A binder at this site on the Enterococcus PTS EIIB type-3 domain-containing protein had to cover a surface rich in methionine, where greasy side chains lay among glycines, amides and a few positive charges. The problem was to bury the nonpolar parts without leaving the polar ones stripped of water and unpaired.

Target sequence: MLVYICCAGGMISSMFCQKIAKAADPKEVYFGQLHDVIADFQNLSATYSTLIAYGGEGEITKLSVEPIFKPYVDRVMVCPQVRYKTASLQKLLSPLDIPCMDIDMKTFGNMNGEKALRDILDFKQET

Starting minibinder, 84 residues: MRALIRFLESLLTYVELMIENGIPGVGGNIQEAIEIQMEKMRHHRKAMRFLRRLAREAAKYAREESLEGHAQAIREMLEEVRGS

Modelled complex:
């Protein structure tokens, strides 16, 4: 399973992603940039139960959604700093049955990596 | 200096989001972000002068529990950096 964390980039987003990675079991979860994860997808998906990729909202475009997101990405989680893009990202992703949801504002603000990881991993169709 | 401007813009966005959503107690996260940026730019003498000042302001506004004060300090620094 590959989850994409859509961030603003810069220091705040990097800190948040590192808090999530720190909470993860390194035997079960792999963290990397989107293109690095996709370049090694066969190996990573055979080794880890969960792949978490991070990057900007600019990676999700009309040109990229079919060749990059459709074959690899199961979910998109949007950081609060770019939540104004969530509706437009959903328009690109929903035709491909890729859920796109906001990360909780309080979880992000408190840099609560454990809560964020649980929300990412426990995301279910019941939402 | 472009890296400093990008950092200040990102930090301001974070602080404004916390104010807008009424999320308190984030001063430690702000201080941590500044410390990481200072390490990244430790050899950039001009940027470090701004970052050291920003760190002092962050500590003050964390102690006073005034995110609005901190947001204004960041806006003023952005104007100063962009105008110089």
């Amino acid at each position: 399973m590959l989850v994409y964390i859509c961030c603003a980039g810069g220091m705040i987003s990097s800190m948040f992603c590192q808090k999530i990675a720190k909470a993860a079991d390194p035997k079960e979860v792999y963290f990397g940039q989107l293109h690095d994860v996709i370049a090694d997808f066969q190996n990573l998906s055979a080794t880890y139960s969960t792949l978490i990729a991070y990057g900007g909202e600019g990676e999700i475009t009309k040109l990229s959604v079919e060749p990059i997101f459709k074959p690899y990405v199961d979910r998109v989680m949007v950081c609060p700093q770019v939540r104004y893009k969530t509706a437009s990202l959903q328009k690109l992703l929903s035709p491909l049955d890729i859920p796109c949801m906001d990360i909780d504002m309080k979880t992000f603000g408190n840099m609560n990596g454990e809560k964020a990881l649980r929300d990412i991993l426990d995301f279910k169709q019941e939402t | 200096m472009r890296a400093l401007i990008r950092f200040l813009e990102s930090l301001l966005t974070y602080v404004e989001l916390m104010i807008e959503n009424g999320i308190p107690g984030v001063g430690g996260n702000i201080q941590e972000a500044i410390e990481i940026q200072m390490e990244k730019m430790r050899h950039h003498r001009k940027a470090m002068r701004f970052l050291r000042r920003l760190a002092r302001e962050a500590a003050k506004y964390a102690r006073e529990e005034s995110l609005e004060g901190h947001a204004q300090a960041i806006r003023e620094m952005l104007e100063e950096v962009r105008g110089s």

All the complexes were modeled, so structures and binding outcomes alike were predictions rather than measurements.

The binder's first helix lay across target Met11, Ile12, Pro80, Gln81 and the stretch from Met105 to Gly109. A loop passed target Met105 and Lys106, and the second helix ran back over target Met111, Met15 and Met11. Each variant was made from, and compared with, the best design so far, the parent sequence.

The first variant had glutamate in place of Met41, a second-helix residue with no lasting hold on the target. Introduced into this binder, the mutation was a large setback for predicted binding. No reliable complex emerged. The contacts did not explain this, though a charge there may have upset the binder's own packing.

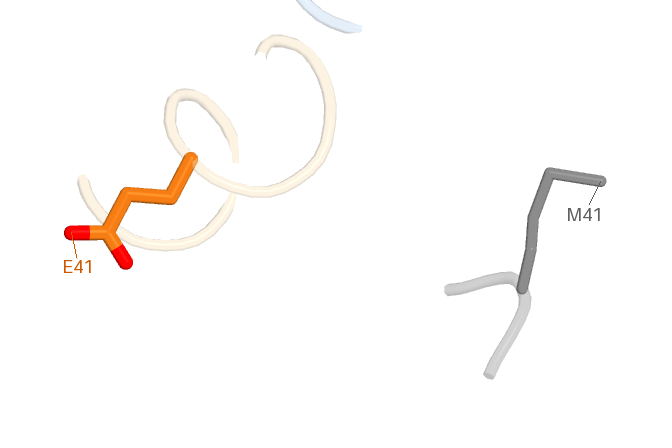
Glutamate in place of Met41, overlaid on the parent's pose, with the old side chain gray and the new orange; target residues, blue in close-ups, are too distant to appear. The close-ups each come from a single predicted structure, whose polar contacts are dashed; some don't hold up in repeat predictions, and the text doesn't count them.

Next came phenylalanine in place of Tyr14, whose ring reached from the first helix to target Ile12, Phe108 and Gly109 and whose hydroxyl hydrogen-bonded to the Gly109 backbone. This variant was predicted to bind about equally, and tyrosine stayed. Phenylalanine kept the packing without the bond, while binder Val26 met target Gly109 and binder Asn29 bonded to the target's Asn110 backbone. The hydroxyl seemed dispensable, or at least easily compensated.

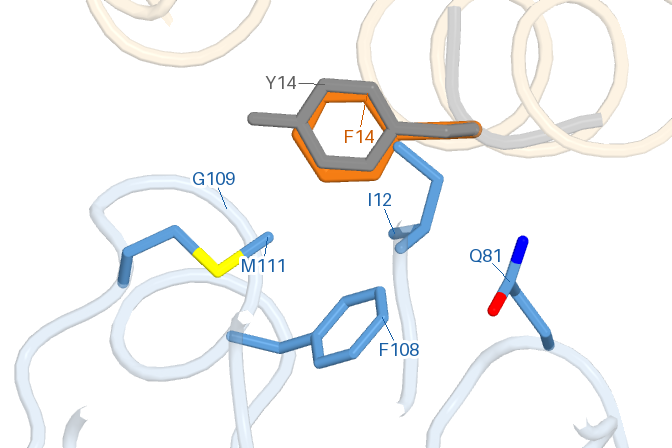
Phenylalanine in place of Tyr14, with target Ile12, Phe108 and Gly109.

The third variant combined phenylalanine in place of Leu11, threonine in place of Leu17 and tyrosine in place of Ile23. On the first helix, Leu11 had grazed target Ile12 and Leu17 had covered target Pro80, Gln81 and Met105; Ile23, in the loop, had met target Met105 and Lys106. Predicted engagement faded sharply. The binder could not be placed with confidence, perhaps through lost nonpolar cover or added bulk, but no single mutation could be blamed.

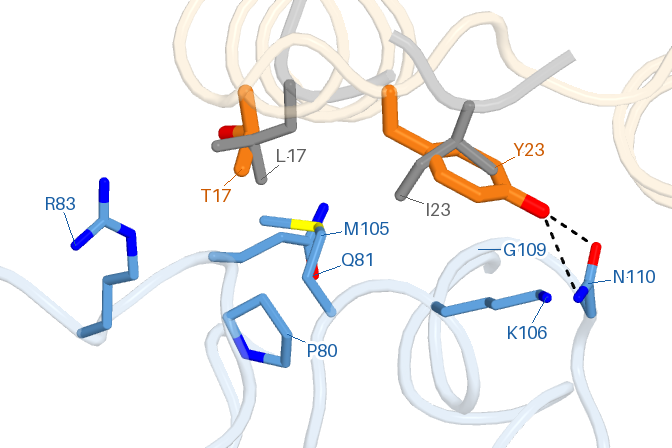
Threonine in place of Leu17 and tyrosine in place of Ile23, with target Pro80, Gln81, Met105 and Lys106.

Aspartate in place of Ser10 came with glutamine in place of Met48 and lysine in place of Arg63. The serine, on the first helix, had bonded through its backbone to target Gln81; the other two sat on the third helix, off the interface. Together they greatly improved predicted binding, and all three entered the parent sequence. Asp10 kept the backbone bond, packed against target Gly10 and Ile12, and added hydrogen bonds to target Gln81 and the backbone of Met11 and Ile12. Binder Gln37 also took over from Lys40 against target Met11. Backbone NH groups at the start of a helix make a natural seat for a carboxylate, so aspartate was the plausible cause, although it was never tested alone.

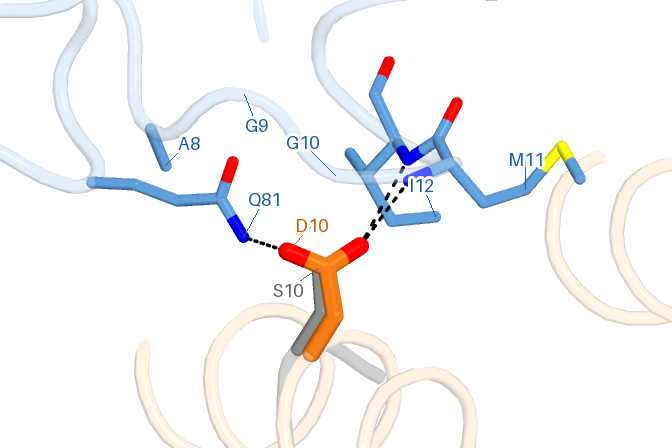
Aspartate in place of Ser10, with target Gly10, Met11, Ile12 and Gln81.

Then came valine in place of Asp10, methionine in place of Leu11 and isoleucine in place of Glu32. Asp10 had made the bonds just described, Leu11 had brushed target Ile12, and Glu32, on the second helix, had lain on target Met15 and paired with target Lys19. In the model, these mutations strongly disfavored binding. Valine and methionine both touched target Ile12 and isoleucine kept Met15, but the hydrogen bonds and salt bridge were gone. Nonpolar contact apparently could not make up for them.

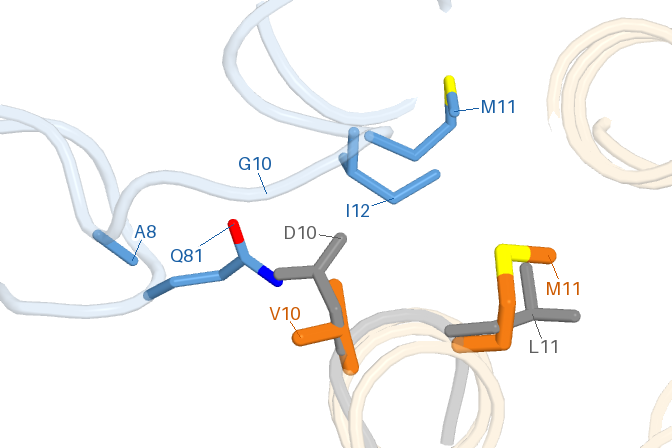
Valine in place of Asp10 and methionine in place of Leu11, with target Gly10, Met11, Ile12 and Gln81.

Valine in place of Tyr14 changed the residue lying against target Ile12, Phe108 and Gly109. It was a major setback for computed binding. No dependable pose was found, probably because a short, branched side chain could not span the surface that either ring had covered.

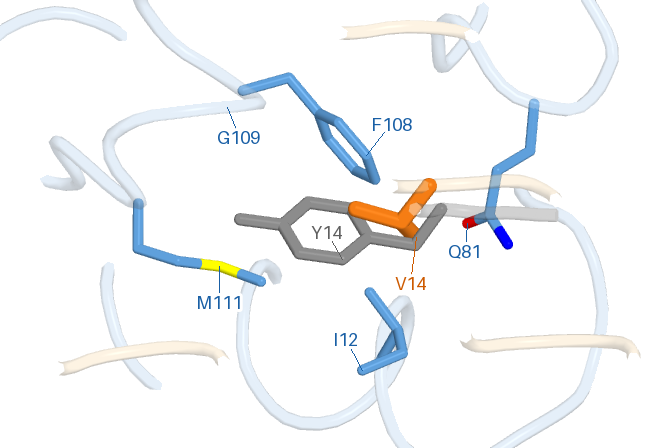
Valine in place of Tyr14, with target Ile12, Phe108 and Gly109.

In the binder's loop, threonine in place of Ile23 altered a contact with target Met105. The variant was expected to bind worse. Threonine lay against target Lys106 instead, and binder Met18 picked up Met105. A smaller, more polar residue was presumably a poorer partner for the target's methionine.

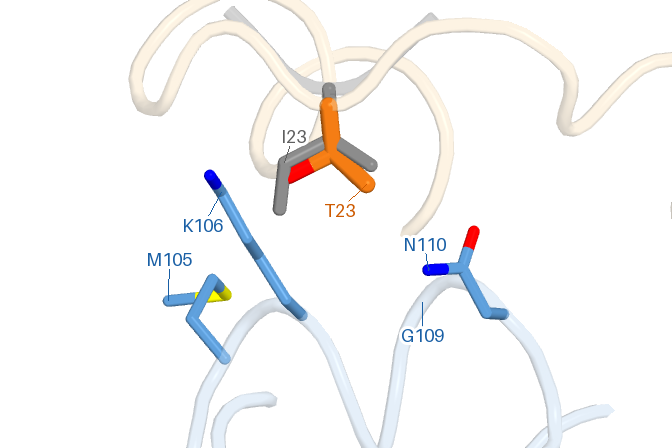
Threonine in place of Ile23, with target Met105 and Lys106.

Tryptophan in place of Tyr14 offered a different ring to target Ile12, Phe108 and Gly109. Modeled engagement fell steeply. The indole kept those neighbors and reached target Met111, but neither it nor binder Asn29 bonded to the Gly109 backbone; Asn29 turned to target Asn110, and binder Gln37 left target Met11. Since phenylalanine had managed without the hydroxyl, the likelier trouble was bulk disturbing the surrounding fit.

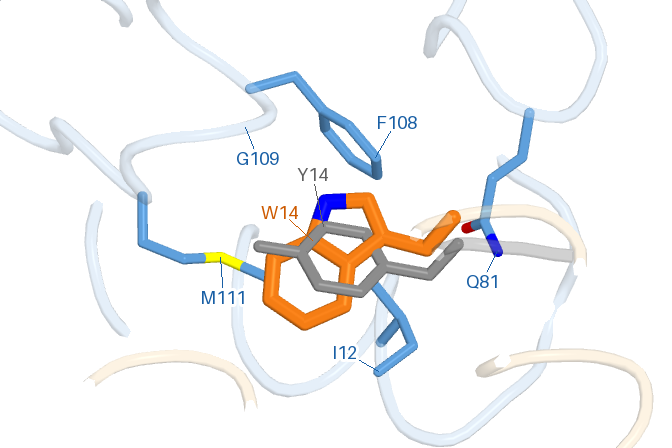
Tryptophan in place of Tyr14, with target Ile12, Phe108, Gly109 and Met111.

The next variant carried tryptophan in place of Phe7, valine in place of Leu17 and histidine in place of Met18. These first-helix residues had rested, respectively, on target Met11, on Pro80 and Gln81, and on Gly109. The combination severely impaired predicted binding. It gave no trustworthy complex, so the reshaped helix face may simply have stopped fitting, with each mutation's share unknown.

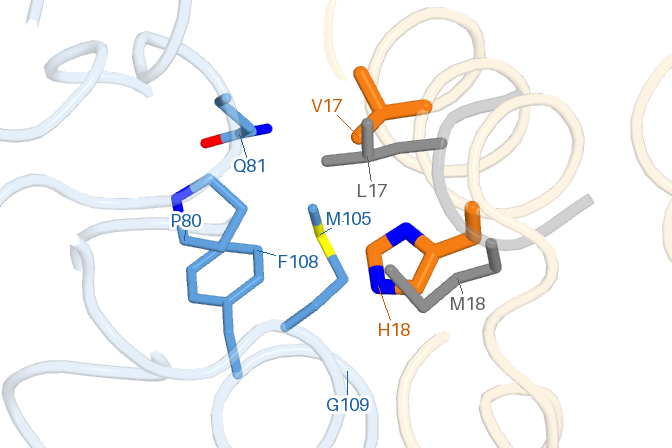
Histidine in place of Met18 and valine in place of Leu17, with target Pro80, Gln81 and Gly109.

Phenylalanine in place of Leu17 was a single mutation opposite target Pro80 and Gln81. It strongly disfavored binding in the model. The ring kept Pro80 but traded Gln81 for target Met105, and among other shifts binder Asp10 lost its side-chain bond to Gln81. Leucine's shape seemed to suit that target loop better than a rigid ring did.

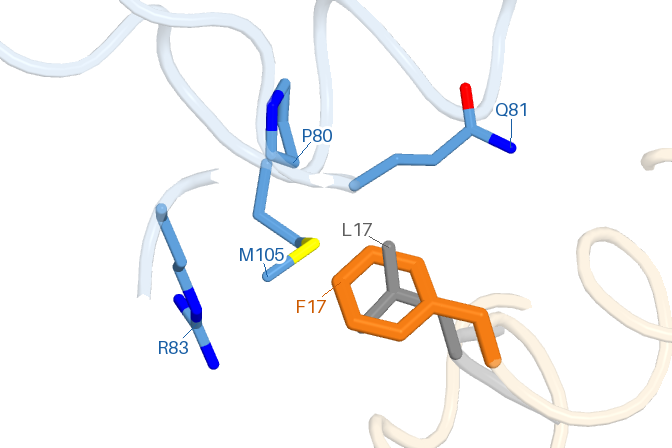
Phenylalanine in place of Leu17, with target Pro80, Gln81 and Met105.

Threonine in place of Tyr14 was combined with leucine in place of Pro24 and histidine in place of Asn29. Tyr14 and Asn29 had both bonded to the target's Gly109 backbone, Asn29 also touching target Met111, while the loop proline had skimmed target Asn110. The set was a large setback for predicted binding. Threonine kept target Ile12 and bonded to Gln81, histidine engaged target Asn110 and Met111, and leucine found no steady partner. The new bonds probably could not repay the loss of the ring over target Phe108 and Gly109.

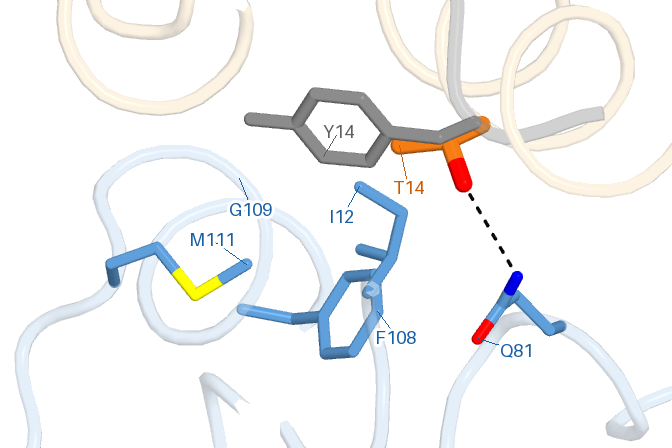
Threonine in place of Tyr14, with target Ile12, Gln81, Phe108 and Gly109.

Glycine in place of Met18 removed a side chain that had lain on target Gly109. This variant was predicted to bind worse. Glycine made no stable contact; binder Ile23 took up Gly109, and binder Leu17 shifted from target Gln81 to Phe108. Both lost packing and a floppier helix may have contributed.

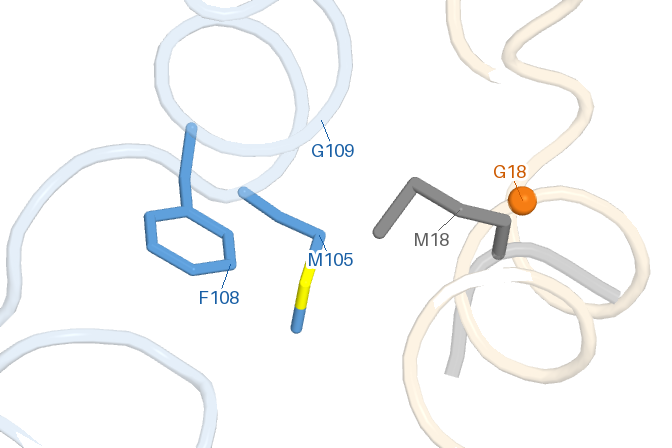
Glycine in place of Met18, with target Met105, Phe108 and Gly109.

On the second helix, proline in place of Ala33 changed a neighbor of target Met15. Computed engagement weakened. Proline kept Met15 and added target Ile12, so the contacts offered no explanation; lacking a backbone NH, it may have strained the helix.

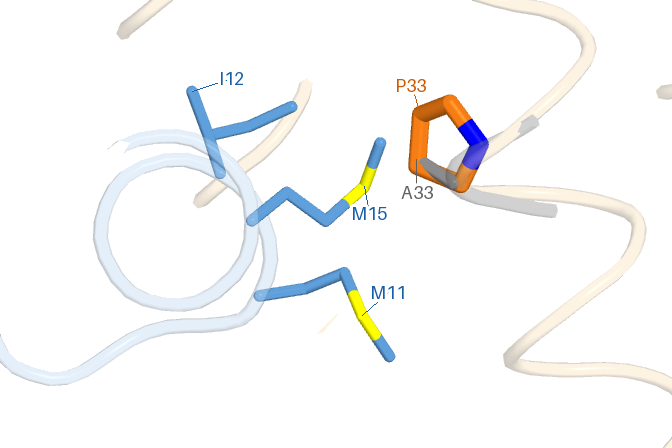
Proline in place of Ala33, with target Met11, Ile12 and Met15.

Another variant had arginine in place of Tyr14, valine in place of Ile23 and phenylalanine in place of Val26. Tyrosine had covered target Ile12, Phe108 and Gly109, and in the loop Ile23 had met target Met105 while Val26 had just reached target Gly109 and Asn110. These mutations greatly impaired expected binding. No convincing pose remained. A flexible cation was probably a poor substitute for the ring, though the loop mutations could also have mattered.

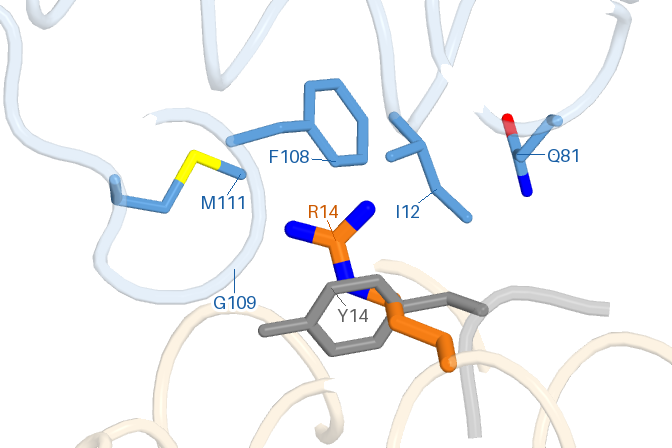
Arginine in place of Tyr14, with target Ile12, Phe108 and Gly109.

Glutamate in place of Asp10 came with phenylalanine in place of Asn21 and arginine in place of Gln37. The aspartate had bonded to target Met11, Ile12 and Gln81, Asn21 had touched target Met105, and Gln37 target Met11. The combination disfavored modeled binding. Glutamate extended the backbone bonding to target Ser13 but lost the side-chain bond to Gln81; phenylalanine added target Arg83, and arginine kept Met11. The longer acid may have fitted less well, but its effect could not be separated from the others.

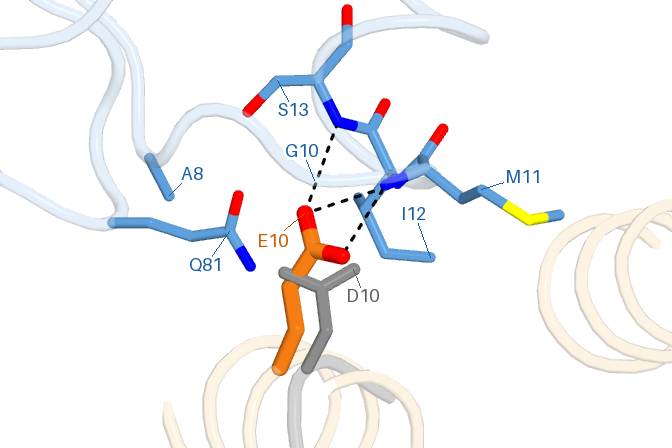
Glutamate in place of Asp10, with target Met11, Ile12, Ser13 and Gln81.

Isoleucine in place of Gln31 altered a second-helix position with no consistent target contact. The mutation was an improvement for predicted binding and joined the parent sequence. Isoleucine made no steady contact either, so any benefit was presumably indirect, perhaps through firmer packing within the binder.

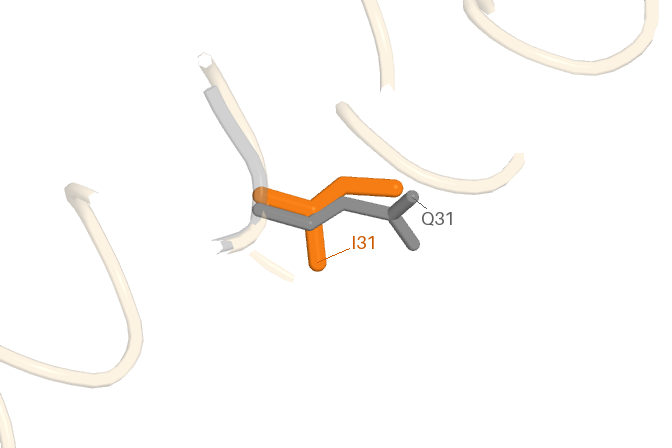
Isoleucine in place of Gln31, with no target residue near enough to be drawn.

Leucine in place of Glu32 changed the residue that lay on target Met15 and formed the salt bridge with target Lys19. The variant was predicted to bind about equally, and glutamate stayed. Leucine kept Met15 without the bridge, suggesting that the ion pair added little, and that the earlier variant with isoleucine here had more likely suffered from losing Asp10.

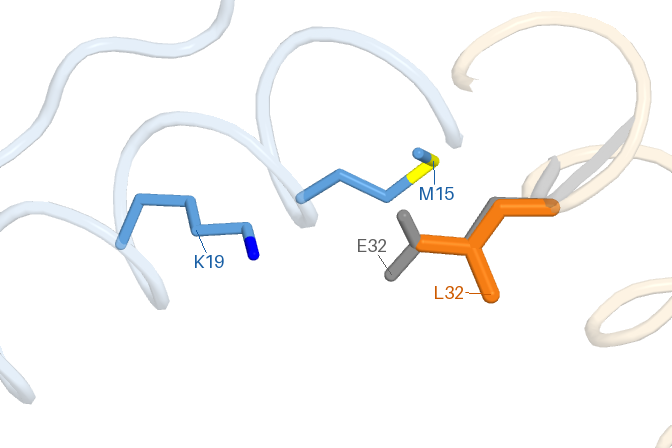
Leucine in place of Glu32, with target Met15 and Lys19.

The best design carried aspartate in place of Ser10, isoleucine in place of Gln31, glutamine in place of Met48 and lysine in place of Arg63, and was predicted to bind far better than the start.

Final sequence: MRALIRFLEDLLTYVELMIENGIPGVGGNIIEAIEIQMEKMRHHRKAQRFLRRLAREAAKYAKEESLEGHAQAIREMLEEVRGS

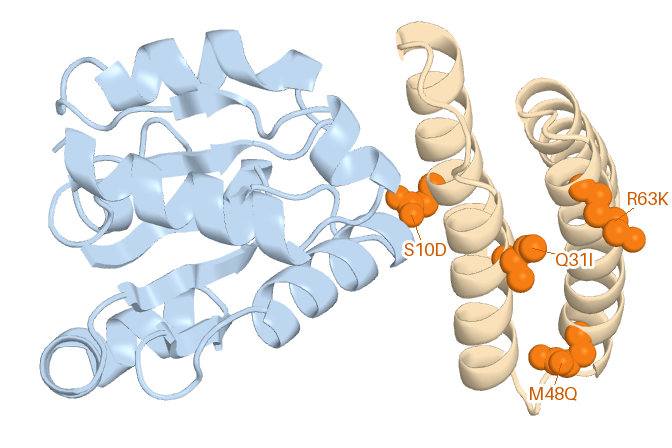
The final complex, target pale blue and binder pale orange, with side chains that differ from the start as orange spheres.

The predictions favored a short carboxylate at binder position 10, facing target Gln81 and the backbone of Met11 and Ile12, though that evidence came from combined mutations. At binder position 14 they favored a tyrosine or phenylalanine ring over target Ile12, Phe108 and Gly109, with valine apparently too small and tryptophan too large. Around these, they preferred binder Leu17 to an aromatic against target Pro80 and Gln81, and nonpolar Met18 and Ile23 to smaller replacements near target Gly109 and Met105. Binder position 32 could cover target Met15 with either glutamate or leucine. Elsewhere on the second helix, the models favored isoleucine at 31 and argued against proline at 33 or an acid at 41.